The target is a type II toxin-antitoxin system RelE/ParE family toxin from Haliscomenobacter sp., possibly one domain of it: MVNMFKVIFGKKARQDLQEISSYHRKTASPQVAKKVLKGIVDSAKKLQTFPHRKPILPGTEDRSSPVRYTKKWSFKILFSIFEDKKQVEILRIKHDKELPEKTIESVK

The starting binder is a nanobody, numbered sequentially along its chain rather than by an antibody scheme: QVQLVESGGGLAKPGGSLRLSCVATGTIFSKYNAGWYRQAPGKDRELVAEILTNGTINYADSVKGRFTISRDDAKNAVYLQMSDLKSEDTAVYYCNIIRLTIEEVKFDENEYWGQGTRVTVSS

Structure prediction before any mutation:
């Protein structure tokens, strides 16, 4: 039997989606923006099954709820799993060139 | 039943000013991001300015410093103050409102457009 998680978007992730929409409406079109948002949301929905298969973001392994990620196009969808609630919470949606604080740090 | 009615377009001389208004009816306007787009003959519709519910404002590079967007949620209205008008600002200007609702994994988008108001800038 497949273990199903409830996938929800946190407040900051919802703000990230609004900013992604604005960016694509400005730089391309409303139609492109809608397609981009749908793709991100559909990719997040897949986390309702087997979310533990997704890699853990380095530096979060020791947290009570490690941060994991999955990719859609050039976006990283950051999330945590809450086993007690059977819930996946989407924390942030980041574009590769929009990674602040250089979280792509030298792991060395 | 959601309707957007633009007004304030017309003829202007280069360097002149116009103020566009858009009034929304049939919805709770304060829940929507609001903006102005324009379409010149032979060109694609492009964003001019938008103002989000969280107060963030975005402008097209071509209008920065000349145009100002504002909103009045009590009047269900969004405005575009256009100053230092140029011939390349000639277009039909469209009011837009959009609300993104995300519940659990469900994405819902409510978007509405006005019929447009023409702005002509000529010497």
């Amino acid at each position: 039997m497949v273990n199903m998680f409830k996938v929800i978007f946190g407040k900051k992730a919802r703000q990230d989606l609004q900013e992604i929409s604005s960016y694509h409406r400005k730089t391309a079109s409303p139609q492109v923006a809608k397609k981009v948002l749908k793709g991100i949301v559909d990719s997040a929905k897949k986390l309702q099954t087997f979310p533990h298969r997704k890699p853990i973001l380095p530096g979060t392994e020791d947290r009570s709820s490690p941060v994991r990620y999955t990719k859609k196009w050039s976006f990283k969808i950051l999330f945590s799993i809450f086993e007690d609630k059977k819930q996946v919470e989407i924390l942030r949606i980041k574009h590769d060139k929009e990674l602040p604080e250089k979280t792509i740090e030298s792991v060395k | 039943q959601v309707q957007l009615v633009e007004s304030g377009g017309g003829l202007a001389k280069p360097g002149g000013s116009l103020r566009l208004s858009c009034v929304a009816t049939g919805t709770i306007f304060s829940k929507y991001n609001a903006g102005w787009y324009r379409q010149a003959p032979g060109k694609d519709r492009e964003l001019v300015a938008e103002i989000l519910t969280n107060g963030t404002i975005n402008y097209a590079d071509s209008v920065k410093g000349r145009f100002t967007i504002s909103r009045d949620d009590a009047k269900n209205a969004v405005y575009l103050q256009m100053s230092d008008l140029k011939s390349e600002d000639t277009a039909v200007y469209y009011c837009n409102i959009i609300r993104l609702t995300i519940e659990e994994v469900k994405f819902d988008e409510n978007e509405y457009w006005g019929q447009g108001t023409r702005v002509t800038v000529s010497s």

The site spans the target's helical residues from Arg14 to Lys45 and a strand bearing Lys6, Val7 and Phe9. The binder's CDR3 covers the strand and nonpolar residues such as Leu17, Leu37 and Val41, while its CDR2 and framework meet Ser22, Arg25, Lys26 and Pro30.

All structures and outcomes here are computed predictions, unverified by experiment. Each variant is built on and compared with the reference, the best design so far.

## Variant 1: position 96

N96G is predicted to impair binding. Asn96, at the base of CDR3, hydrogen-bonds to the target's Arg25, whereas the glycine variant cannot be placed reliably. Glycine's flexibility may loosen the loop's footing.

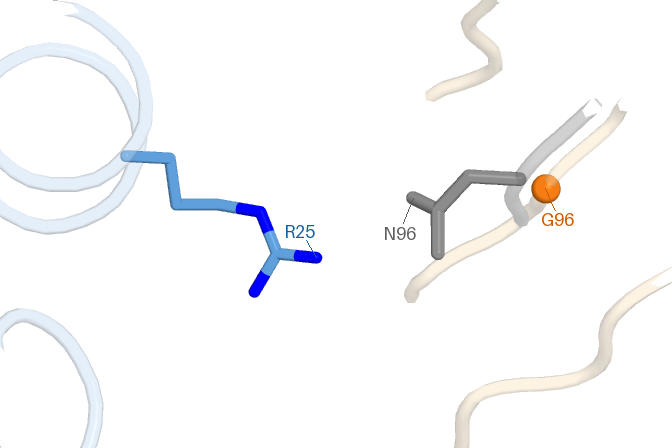
N96G beside the target's Arg25, with the old side chain in gray, the new in orange and target residues in blue. Here and below, any dashes link polar atoms that lie close in one sampled model; only those that persist from model to model count as bonds in the text.

## Variant 2: position 98

With I98P, predicted affinity decreases. Ile98 in CDR3 only grazes the target's Arg25, and the proline model is too uncertain to read contacts from. Proline may restrict the backbone in a way this loop cannot accommodate.

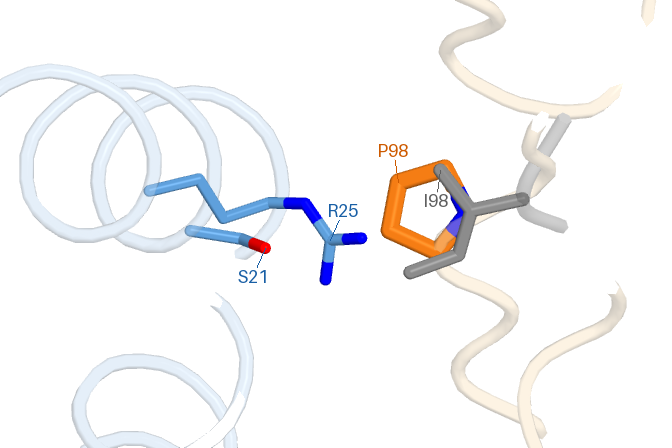
I98P with the target's Ser21 and Arg25.

## Variant 3: position 58

N58V is predicted to improve binding. Asn58 in CDR2 hardly reaches the target's Ser22, while valine rests against Lys26, plausibly using the lysine's hydrocarbon stem as a nonpolar surface. The binder's Glu104 stops packing on the target's Ile8. N58V enters the reference.

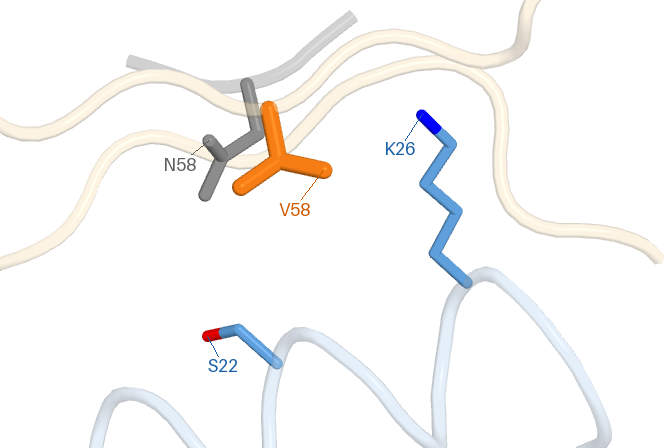
N58V near Ser22 and Lys26 of the target.

## Variant 4: position 98

Predicted affinity is much higher with I98L. In the current reference Ile98 packs on the target's Arg25, and leucine does too. The binder's Asn96 even loses its hydrogen bond to that arginine, so the contacts do not explain the gain. Leucine's different branching may simply fit better. I98L is carried forward.

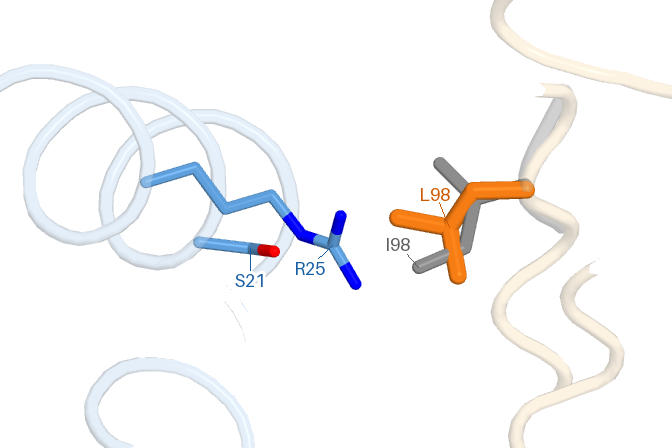
I98L alongside the target's Ser21 and Arg25.

## Variant 5: position 100

L100Y has a strongly negative predicted effect. Leu100 in CDR3 lies against the target's Gln18 and Leu37. Tyrosine keeps Leu37 and both packs on and hydrogen-bonds to Ser21, but gives up Gln18, and the binder's Ile102 comes away from Leu17. The ring probably disturbs the surrounding fit.

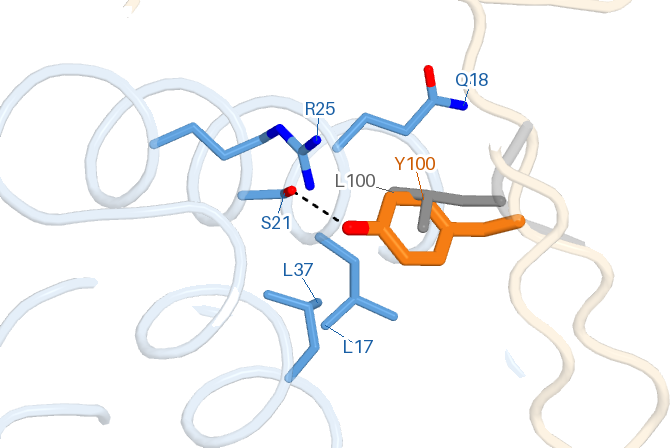
L100Y among the target's Leu17, Gln18, Ser21, Arg25 and Leu37.

## Variant 6: position 96

N96M lowers predicted affinity. Like Asn96 in this reference, methionine only brushes the target's Arg25, but the arginine's salt bridge moves from the binder's Glu111 to Glu50. With glycine also faring worse, asparagine may best support the local arrangement.

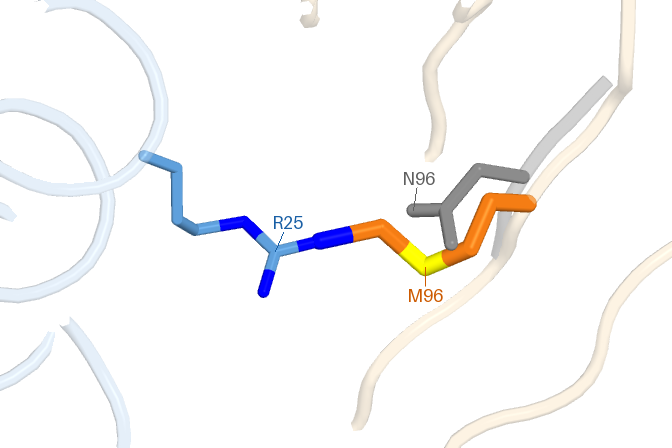
N96M next to the target's Arg25.

## Variant 7: position 104

E104A is predicted to be harmless. Glu104 in CDR3 packs on the target's Lys6 and forms a salt bridge with it, while alanine merely skims Val7, Ile8 and Phe9. The binder's Trp113 also leaves Pro30. The charge pair seems to contribute little, and the reference stays.

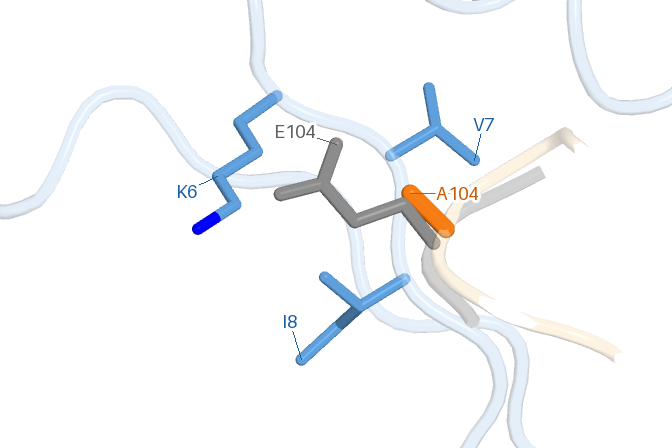
E104A by the target's Lys6, Val7 and Ile8.

## Variant 8: position 59

Y59L leaves predicted affinity about the same and is not kept. This CDR2 position hydrogen-bonds to the target's Lys26 through the backbone, which leucine does as well as tyrosine.

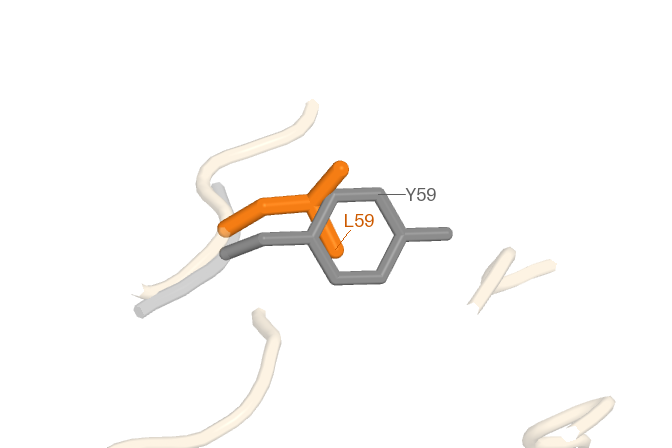
Y59L, with no target residue close enough to be drawn.

## Variant 9: position 107

F107Y is predicted to be harmful. Both rings at this CDR3 position pack on the target's Leu37 and Val41, and the binder's Glu104 regains Ile8. The contacts reveal no loss, but the added hydroxyl may be costly beside a nonpolar patch.

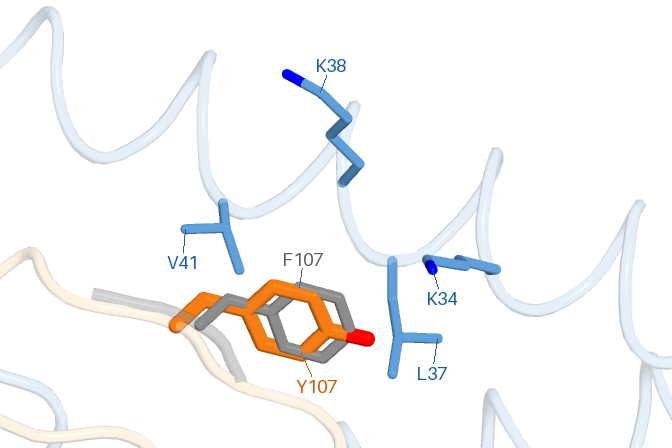
F107Y facing the target's Lys34, Leu37, Lys38 and Val41.

## Variant 10: position 107

For F107I, the predicted effect is neutral. Isoleucine preserves the packing on the target's Leu37 and Val41 and also reaches Leu17. Nonpolar character apparently matters more here than an aromatic ring. The reference retains Phe107.

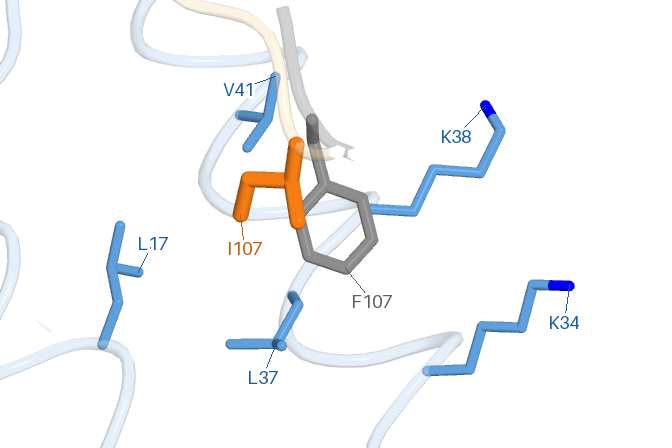
F107I with the target's Leu17, Lys34, Leu37, Lys38 and Val41.

## Variant 11: position 33

Predicted affinity decreases sharply with N33P. Asn33 in CDR1 hydrogen-bonds to the target's Gln18, which proline can only lean against. The binder's Glu50 gains a salt bridge with Arg25 and its Leu52 meets Glu19 and Ser22, but in CDR3, Leu100 loses Gln18 and Val105 stops packing on Val7 and Lys45. The missing bond, a constrained backbone or both may shift the binder's seating.

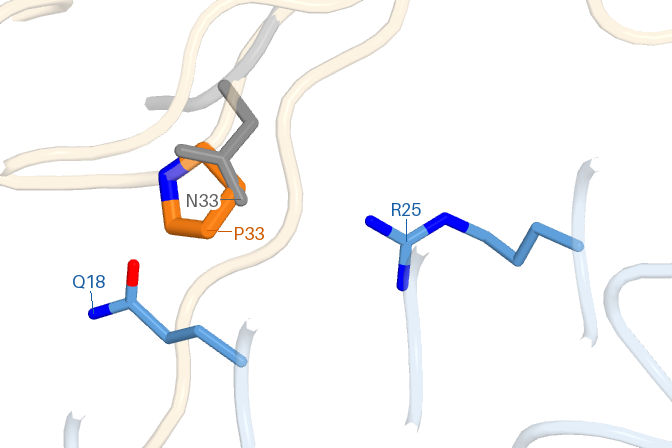
N33P near the target's Gln18 and Arg25.

## Variant 12: position 111

E111W makes little difference to predicted affinity and is not adopted. In CDR3, Glu111's salt bridge with the target's Arg25 gives way to tryptophan packing on Arg25 and Pro30. The binder's Glu50 takes over the bridge, and Leu100 gains a backbone hydrogen bond to Gln18. Meanwhile its Tyr37 and Tyr59 lose their hydrogen bonds to Arg25 and Lys26, and Trp113 loses Pro30. These changes may roughly cancel.

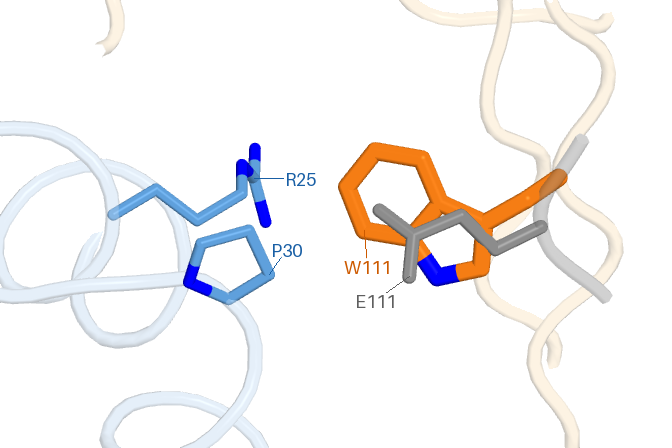
E111W against the target's Arg25 and Pro30.

## Variant 13: position 100

L100E is predicted to impair binding severely. Glutamate hydrogen-bonds to the target's Ser21 but abandons leucine's packing on Gln18 and Leu37. The binder's Glu50 pairs with Arg25, and its Glu109 leaves Lys34. As with tyrosine, reaching Ser21 does not appear to repay the lost fit, and partly burying a charge may add to the cost.

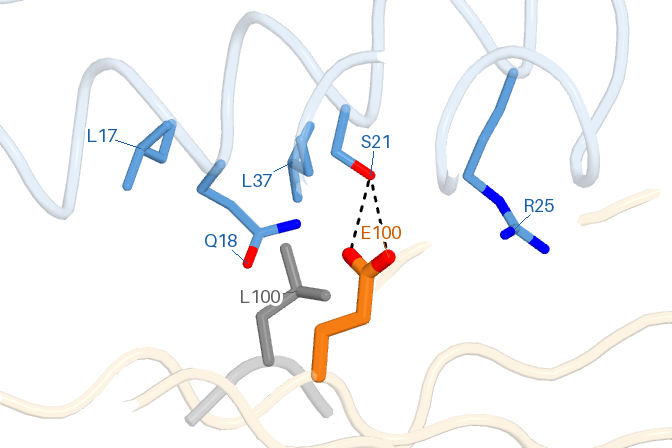
L100E amid the target's Leu17, Gln18, Ser21, Arg25 and Leu37.

## Variant 14: position 100

With L100I, predicted affinity increases. Isoleucine maintains the packing on the target's Gln18 and Leu37, and the binder's Ile102 gains a backbone hydrogen bond to Arg14. Branching nearer the backbone may settle the loop while preserving size and nonpolar character. L100I joins the reference.

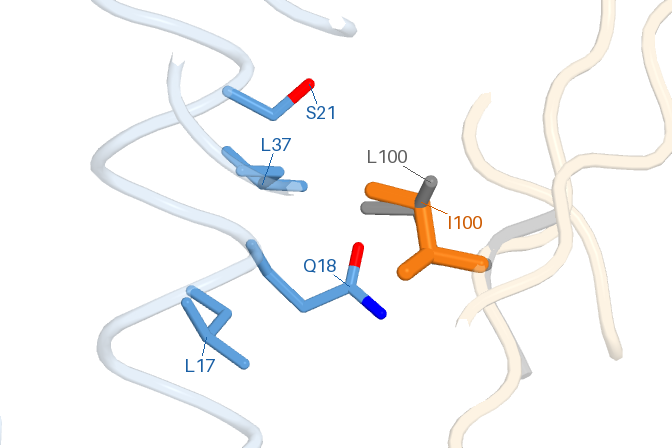
L100I with the target's Leu17, Gln18, Ser21 and Leu37.

## Variant 15: position 56

T56K has no appreciable predicted effect and is left out. Thr56 in CDR2 has no lasting target contact, whereas lysine packs on the target's Glu19 and forms a salt bridge with it. The cost of ordering and desolvating a lysine may offset the attraction.

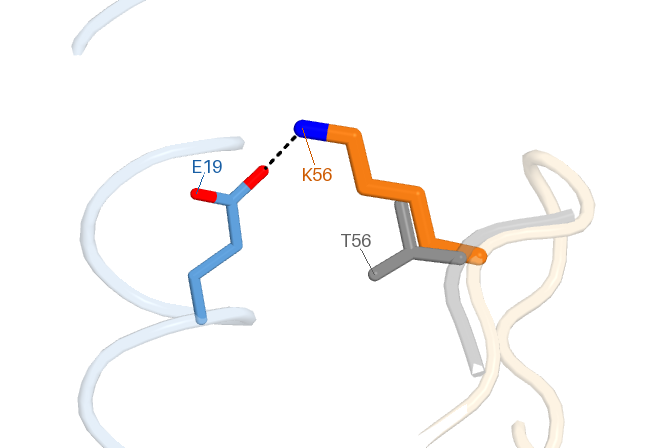
T56K beside the target's Glu19.

## Variant 16: position 104

E104G is predicted to be neither helpful nor harmful. Like alanine, glycine gives up the target's Lys6 and only skims Val7, Ile8 and Phe9, again suggesting a dispensable salt bridge. The binder's Ile102 also loses its bond to Arg14, so that bond alone may not explain the gain from L100I. Glu104 stays.

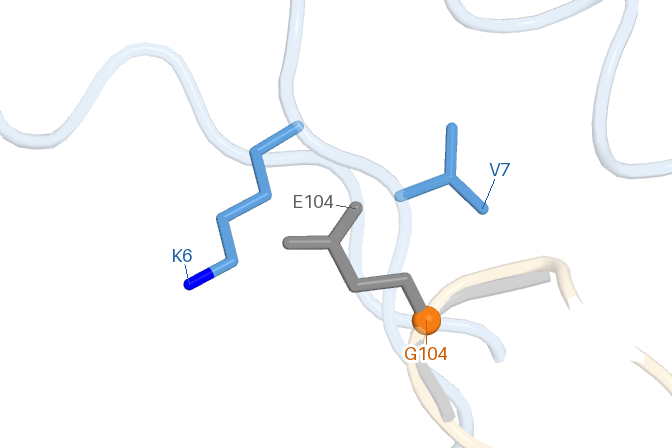
E104G near the target's Lys6 and Val7.

## Variant 17: position 31

Predicted affinity is essentially unchanged by K31L. Neither lysine nor leucine at this CDR1 position holds a persistent contact with the target, which likely explains the indifference. The edit is not kept.

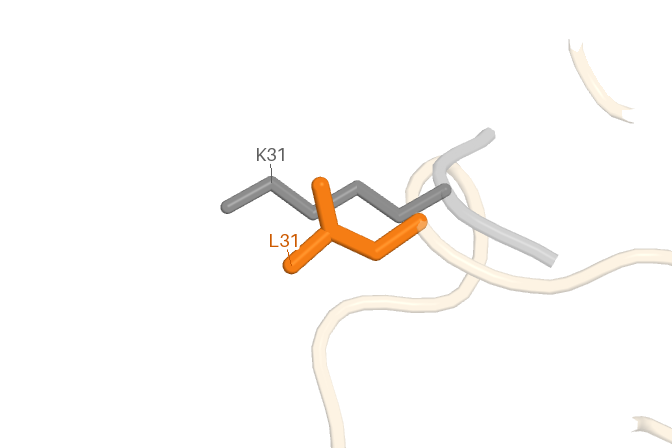
K31L, with no target residue near enough to be shown.

## Variant 18: position 102

Predicted affinity is far lower with I102Y. Ile102 in CDR3 packs on the target's Phe9 and Leu17 and makes a backbone hydrogen bond to Arg14. Tyrosine packs on all of these and on Val41, and the binder's Val105 gains Phe9. However, the Arg14 bond disappears, the binder's Ile100 leaves Gln18, and its Glu109 loses a salt bridge with Arg25. The larger side chain probably displaces the loop.

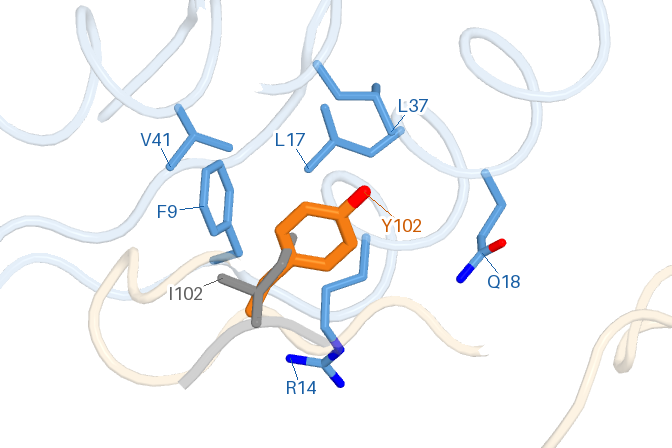
I102Y among the target's Phe9, Arg14, Leu17, Gln18, Leu37 and Val41.

## What the target favors

The best design carries N58V/I98L/L100I, with a confidently modelled interface and much higher predicted affinity than the start: QVQLVESGGGLAKPGGSLRLSCVATGTIFSKYNAGWYRQAPGKDRELVAEILTNGTIVYADSVKGRFTISRDDAKNAVYLQMSDLKSEDTAVYYCNILRITIEEVKFDENEYWGQGTRVTVSS

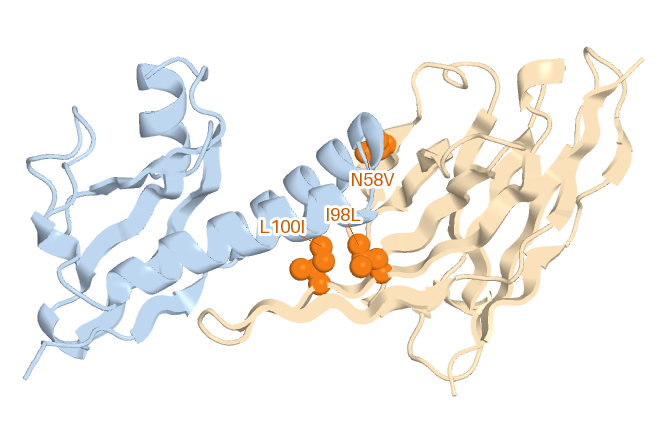
The final complex, with the target in pale blue, the binder in pale orange and side chains that differ from the start as orange spheres.

The predictions favor well-fitted nonpolar side chains along CDR3: leucine at 98 against the target's Arg25, isoleucine at 100 against Gln18 and Leu37, isoleucine at 102 against Phe9 and Leu17, and phenylalanine or isoleucine at 107 against Leu37 and Val41. In CDR2, they favor valine at 58 against the target's Lys26.

Among the binder's polar residues, Asn33, bonded to the target's Gln18, and Asn96 fare better than their tested replacements. The target's Arg25 is also met by the binder's Tyr37, Glu109 and Glu111, though tryptophan can stand in at 111. Binder positions 31, 56, 59 and 104 tolerate the edits tried, and the salt bridges to the target's Lys6 and Glu19 bring no evident predicted benefit.

The predictions argue against tyrosine at binder positions 100, 102 and 107, glutamate at 100, proline at 33 and 98, and glycine or methionine at 96. On this surface they reward side-chain shape more than added bulk or extra polar contacts.